A patch made of a tryptophan, adjacent prolines, a methionine and a short, largely hydrophobic loop posed the chemical problem at this site: a binder had to cover nonpolar surface while accommodating the polar groups within and beside it. The target was thioredoxin. All structures and binding effects described here came from computation, and none was measured.

Target sequence: MPHTSRAGDVVVVATDDTFDRDVLQQDGPVLVDFWAQWCPPCHMIAPVLADLARERAGTLTVVKLDTDENPVTPANYRVLSLPTLMLFRGGEVVQSLVGARPKARLLAELDEALSW

Starting minibinder, 65 residues: SNEEEIRRIFKAMLERAERLGRQGDLERVAAVVEDMQAFAFANPQFKKAYAEAFIRWYDEFMKGQ

Structure prediction before any mutation:
Amino acid sequence: MPHTSRAGDVVVVATDDTFDRDVLQQDGPVLVDFWAQWCPPCHMIAPVLADLARERAGTLTVVKLDTDENPVTPANYRVLSLPTLMLFRGGEVVQSLVGARPKARLLAELDEALSW
Amino acid sequence: SNEEEIRRIFKAMLERAERLGRQGDLERVAAVVEDMQAFAFANPQFKKAYAEAFIRWYDEFMKGQ
């Protein structure tokens, strides 16, 4: 079940406290963006993720989690560099993509992971 | 001290990136910059310096296309 927390943006903001509900308990696939304010490549992919969230609404939920404000979840999933994108399905990580990449490459990698 | 050693390690990463950049080895520069980010993730005082290094070399990568 996707939800939005700001006007005009469909990317869900998760926290350490809401991660179970926002990600692990979701019925469909969830793409989680682990980011931080100090991380320039994180800001470079943010528009791509916003586009993806709109284009794939109803079939993919896009979530972001600020690693400075929410240190528990990144530690649990051993996130050691940013951005890290993790695709969840059924509460499990099915793909992990580390680093920024162009939209076309990101979509191709996600489509491969989701073709199962 | 740990702080002096951590500062020395980060400075060495900066210097390595410059040397590799002068050699035109942009793939290895990118790897060093990623190591600097991981280092800054563990040592928050270097987050700004990492960000500056990323932007410095990102422009070079974009110029090379």

In the starting model, the binder's second helix set Q37 against target W38, S81 and L82, with a hydrogen bond to the L82 backbone, and F41 against target W38, L80 and L82. On its third helix, K47 lay along target W38 and formed a salt bridge with target D68, while Y50, A51, F54, I55 and Y58 together covered target W38, P40, P41 and M44. Each design was compared with its parent, the best sequence up to that point.

Design 1 modeled Q37N with K47L, and the pair appeared to impair binding severely. No reliable bound arrangement emerged. Asparagine shortened the amide side chain that had reached target L82, and leucine could not pair with target D68, but their effects could not be separated. The start remained the parent.

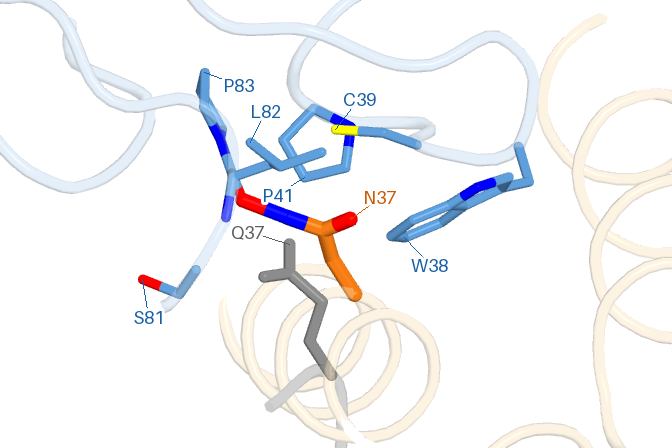
Q37N near target W38, S81 and L82, with the old side chain gray, the new one orange and target residues blue. These views use one predicted model apiece and draw its polar contacts as dashes; the text goes by what most predictions agree on, which may be fewer bonds.

For design 2, the F41Y and Y50R variant, the predicted strength of binding shrank, and the binder's placement became uncertain. Both original rings had rested on target W38. Adding a hydroxyl at one position and a charge at the other may have made that cover too polar, though neither replacement could be blamed individually.

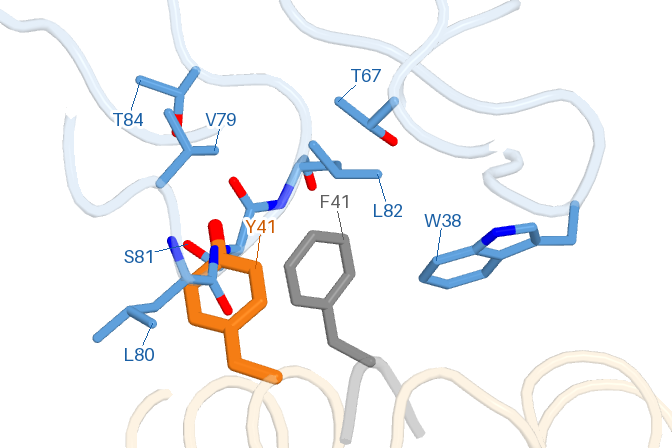
F41Y overlaid on the parent's pose, near target W38, L80 and L82.

Design 3, the binder with F54L, was predicted to be a far weaker hit than the parent. The phenylalanine had spanned target P40, P41 and M44, and the variant could not be placed reliably. Aromatic faces stack well against proline rings, an interaction that the smaller, aliphatic leucine probably could not reproduce.

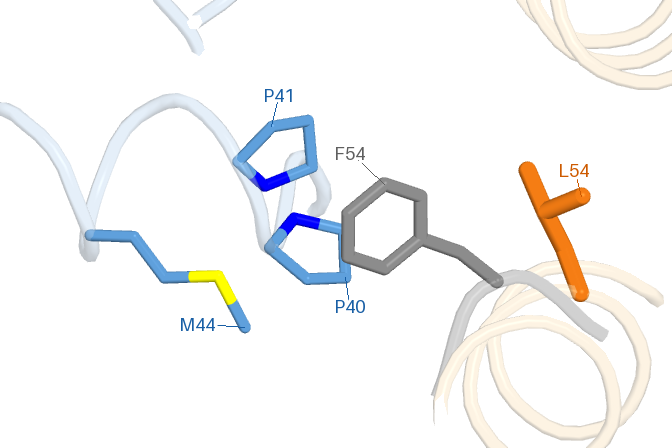
F54L overlaid on the parent's pose, beside target P40, P41 and M44.

What was modeled in design 4 was K47H, and it appeared to enhance binding. Histidine gave up the salt bridge to target D68 but stayed against target W38 and hydrogen-bonded to it, while binder F41 gained contact with target V79. These gains plausibly outweighed an ion pair that had to compete with water. This design became the parent.

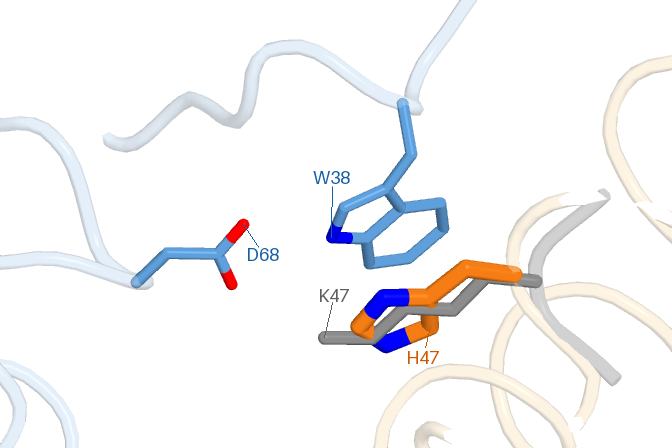
K47H with target W38 and D68.

For design 5, the A51S variant, the predicted strength of binding persisted. Serine touched target P40 as alanine had, suggesting that a small hydroxyl fitted there without adding anything useful. The parent kept alanine.

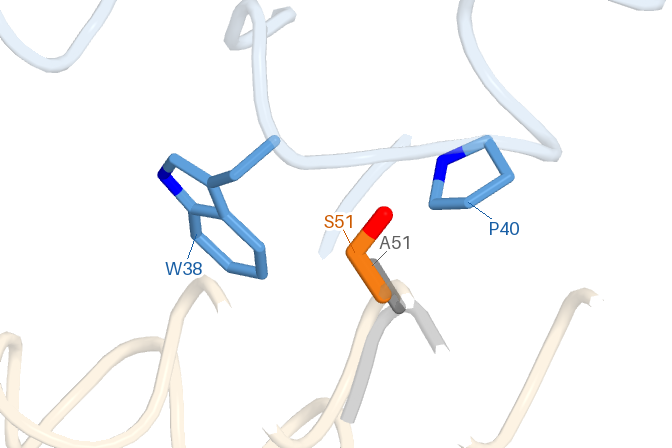
A51S beside target W38 and P40.

Design 6, carrying Q37W and F54Y, was computed to be a much weaker hit than the parent, with no dependable complex. A bulky indole replaced the amide that had bonded to the target L82 backbone, and the ring over target P40, P41 and M44 acquired a hydroxyl. This design alone could not apportion the loss.

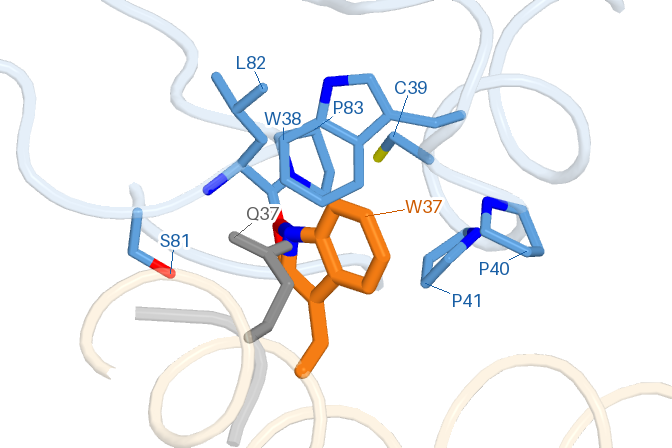
Q37W among target W38, P41, S81 and L82.

Design 7 modeled A51L, which appeared to impair binding. Leucine still met target P40, but binder I55 lost that proline and binder Q37 lost target S81. The side chain's shape may have nudged the helices away from their earlier fit.

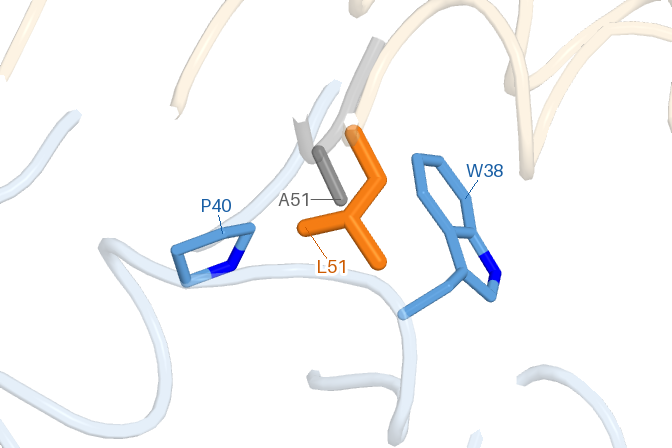
A51L next to target W38 and P40.

With A51I, in design 8, computed binding strength held about level. Isoleucine reached target W38 as well as P40, perhaps offsetting the loss of contact between binder I55 and target P40. Since isoleucine and leucine are isomers, size alone did not explain their different outcomes. Alanine was retained.

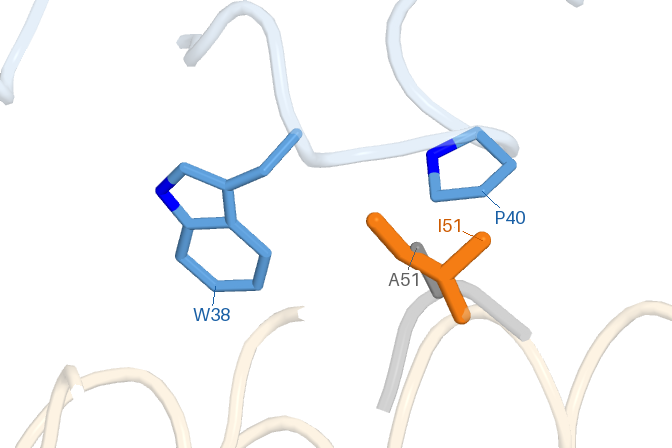
A51I next to target W38 and P40.

Design 9, the binder with F41N, was a far weaker predicted hit than the parent and had no well-defined bound position. Phenylalanine had lain among target W38, V79, L80 and L82. A short, polar amide was presumably unable to fill that hydrophobic space and costly to remove from water.

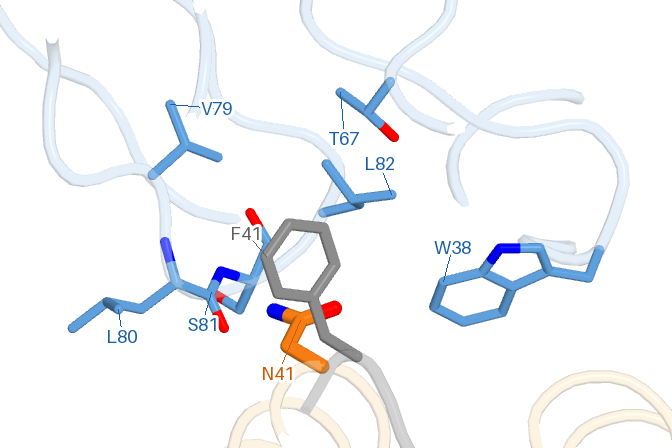
F41N superimposed on the parent's pose, near target W38, V79, L80 and L82.

Design 10 modeled Q37W alone, and it appeared to impair binding greatly, leaving the complex uncertain. The indole probably crowded the target loop and sacrificed the amide's hydrogen bond to the target L82 backbone. This replacement was therefore sufficient to cause a loss like that of design 6.

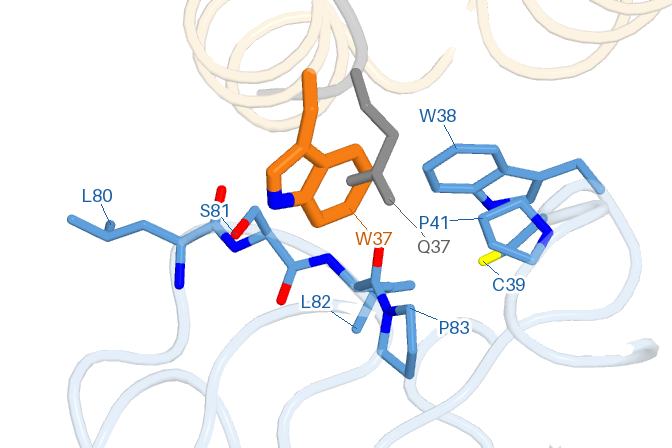
Q37W superimposed on the parent's pose, near target W38, S81 and L82.

For design 11, the Y50V variant, predicted binding strength fell sharply, and no trustworthy placement was found. Tyrosine had bridged target W38 and P40. Valine likely lacked the reach and flat surface to do so, and its branching is also unfavorable in helices.

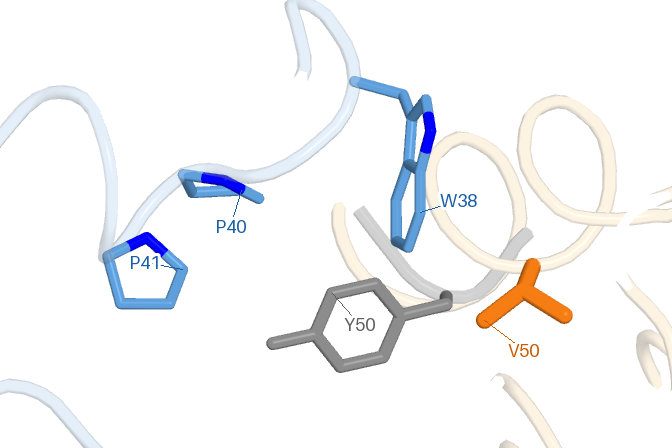
Y50V overlaid on the parent's pose, beside target W38, P40 and P41.

Design 12, with Q37K and A51L, was predicted to be a much weaker hit than the parent, and its binding geometry was unresolved. A51L alone had cost less, so lysine probably added to the damage, perhaps by bringing a charge to where a neutral amide had met the target L82 backbone.

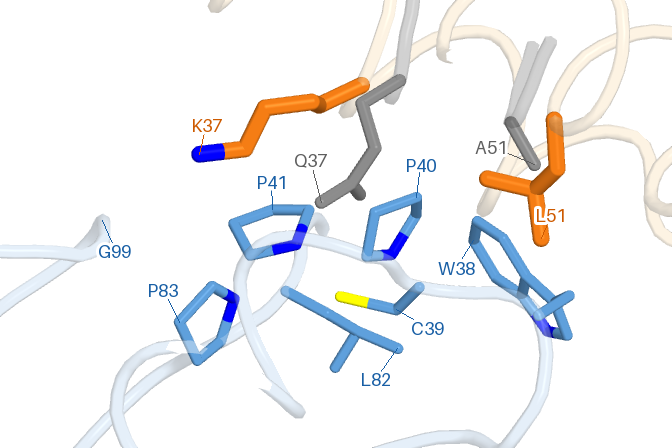
Q37K and A51L overlaid on the parent's pose, with target W38, P40, P41 and L82.

Design 13 modeled E27R together with Q37N, and the combination appeared to enhance binding. Binder N37 kept the backbone hydrogen bond and packing at target L82 but no longer rested on target W38 or S81. Binder position 27 had no lasting contact with the target before or after. The contacts did not explain the gain, and neither replacement could take sole credit. Asparagine was evidently acceptable here, which pointed to K47L or the different background in design 1. Both replacements were carried forward.

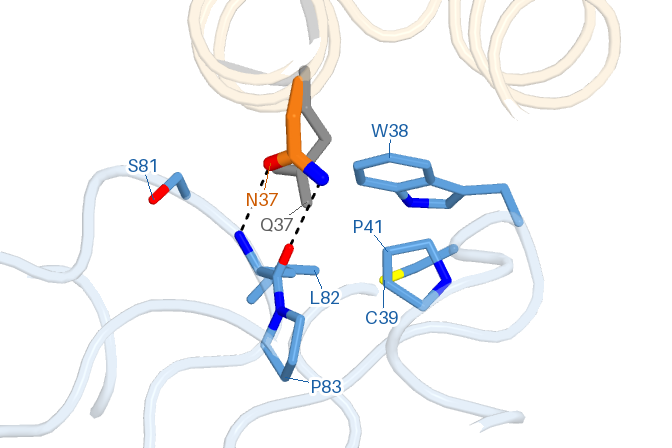
Q37N near target W38, S81 and L82.

For design 14, the V29S variant, the predicted strength of binding grew substantially. Neither valine nor serine at this second-helix position made persistent contact with the target, so the interface offered no explanation. An effect on the binder's own fold was possible but unproven. This design became the parent.

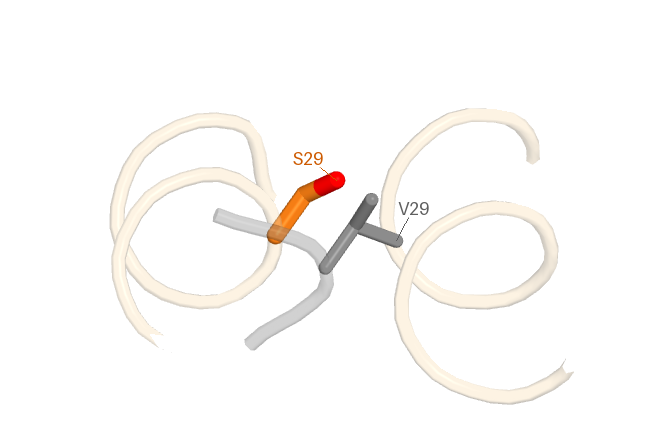
V29S, with no target residue near enough to be drawn.

Design 15, the binder with F54Y, was computed to be a hit comparable to the parent. Tyrosine preserved the packing on target P40, P41 and M44, although binder Y50 lost a contact with target P41 that the parent had by then acquired. Set beside F54L, this suggested that the aromatic ring was what mattered. Phenylalanine stayed.

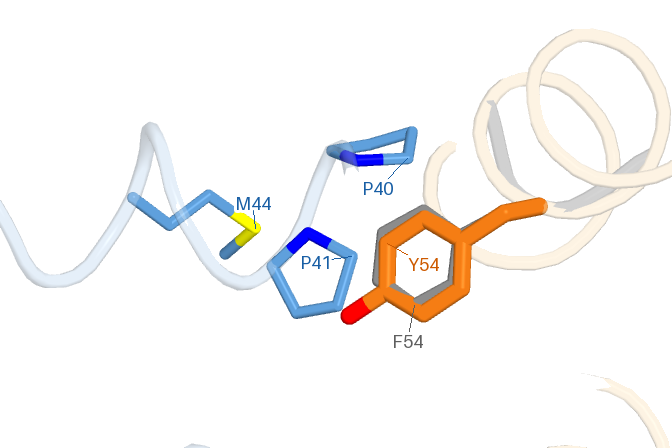
F54Y against target P40, P41 and M44.

Design 16 modeled A38S and A51E, which together appeared to leave binding essentially unaffected. Binder position 38 only grazed target L80 and S81 with either residue. Glutamate at 51 touched target W38 in addition to P40, presumably through its methylene groups, while binder Y50 lost target P41. Neither replacement was kept.

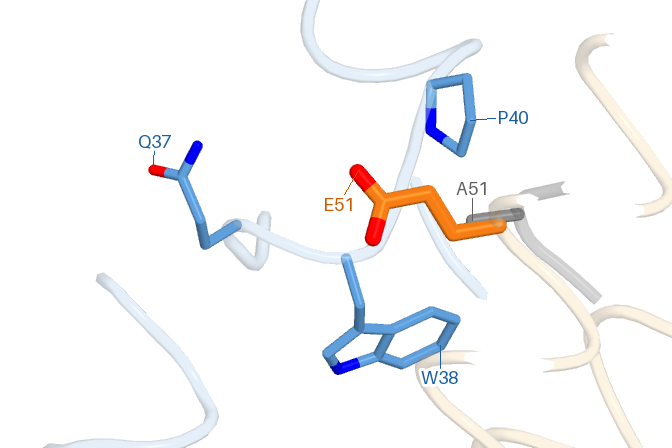
A51E beside the target's own Q37, W38 and P40.

With F41I, in design 17, predicted binding strength declined. Isoleucine held on to target W38, L80, S81 and L82 but missed V79, and binder Y50 again lost target P41. Hydrophobicity seemed to preserve much of the fit, though a branched chain apparently covered the loop less well than a ring.

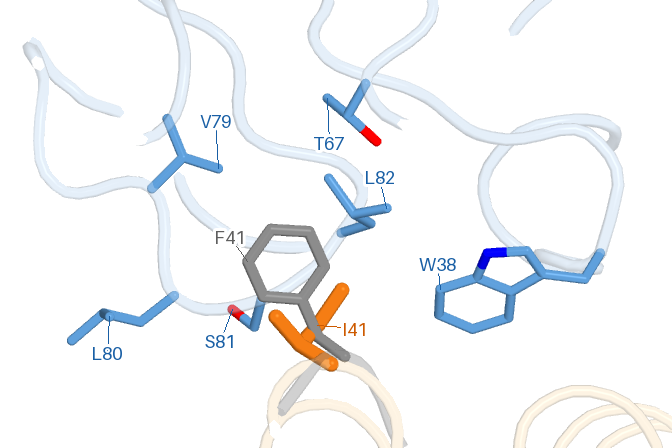
F41I among target W38, V79, L80, S81 and L82.

Design 18, the binder with H47R, was a predicted hit on a par with the parent. Arginine stayed against target W38 and exchanged the hydrogen bond to it for a salt bridge with target D68, while binder Y50 slipped off target P41. The exchange looked roughly even, unlike that between lysine and histidine, perhaps because arginine and histidine both offer a flat group to the indole. Histidine was retained.

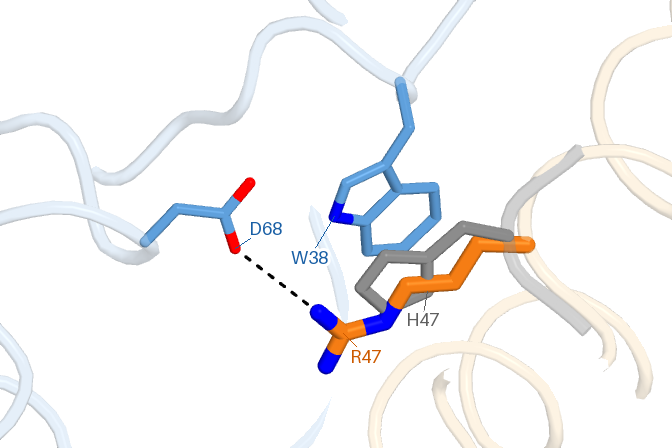
H47R with target W38 and D68.

The best sequence overall was design 14, which carried E27R, V29S, Q37N and K47H. It had a confidently modeled interface and was predicted to bind far better than the start.

Final sequence: SNEEEIRRIFKAMLERAERLGRQGDLRRSAAVVEDMNAFAFANPQFHKAYAEAFIRWYDEFMKGQ

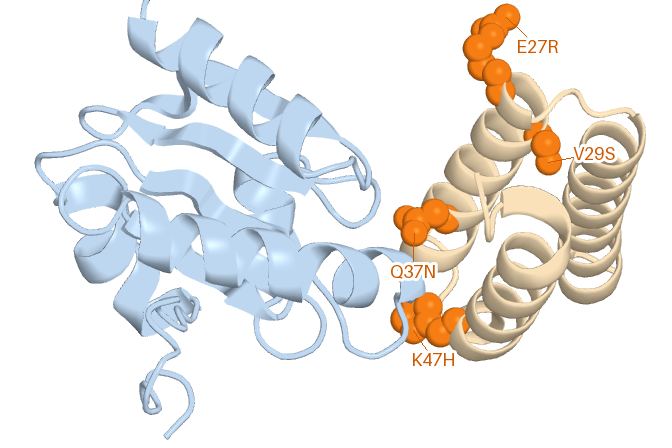
The whole final complex, with the target pale blue, the binder pale orange and the side chains that differ from the start as orange spheres.

The predictions favored an aromatic cover for this site: phenylalanine at binder position 41 between target W38 and the V79 to L82 loop, tyrosine at 50 across target W38 and the prolines, and phenylalanine or tyrosine at 54 over target P40, P41 and M44. Binder A40, I55 and Y58 completed the packing but were not varied. The preferred polar contacts were a neutral amide at binder 37, bonded to the target L82 backbone, and histidine or arginine at 47, lying against target W38. Binder 51 needed no more than alanine and tolerated several alternatives. Away from the interface, the models favored binder S29, and R27 in combination with N37, for reasons the contacts left open. They argued against tryptophan and probably lysine at 37, leucine at 51, and the loss of the ring at 41, 50 or 54.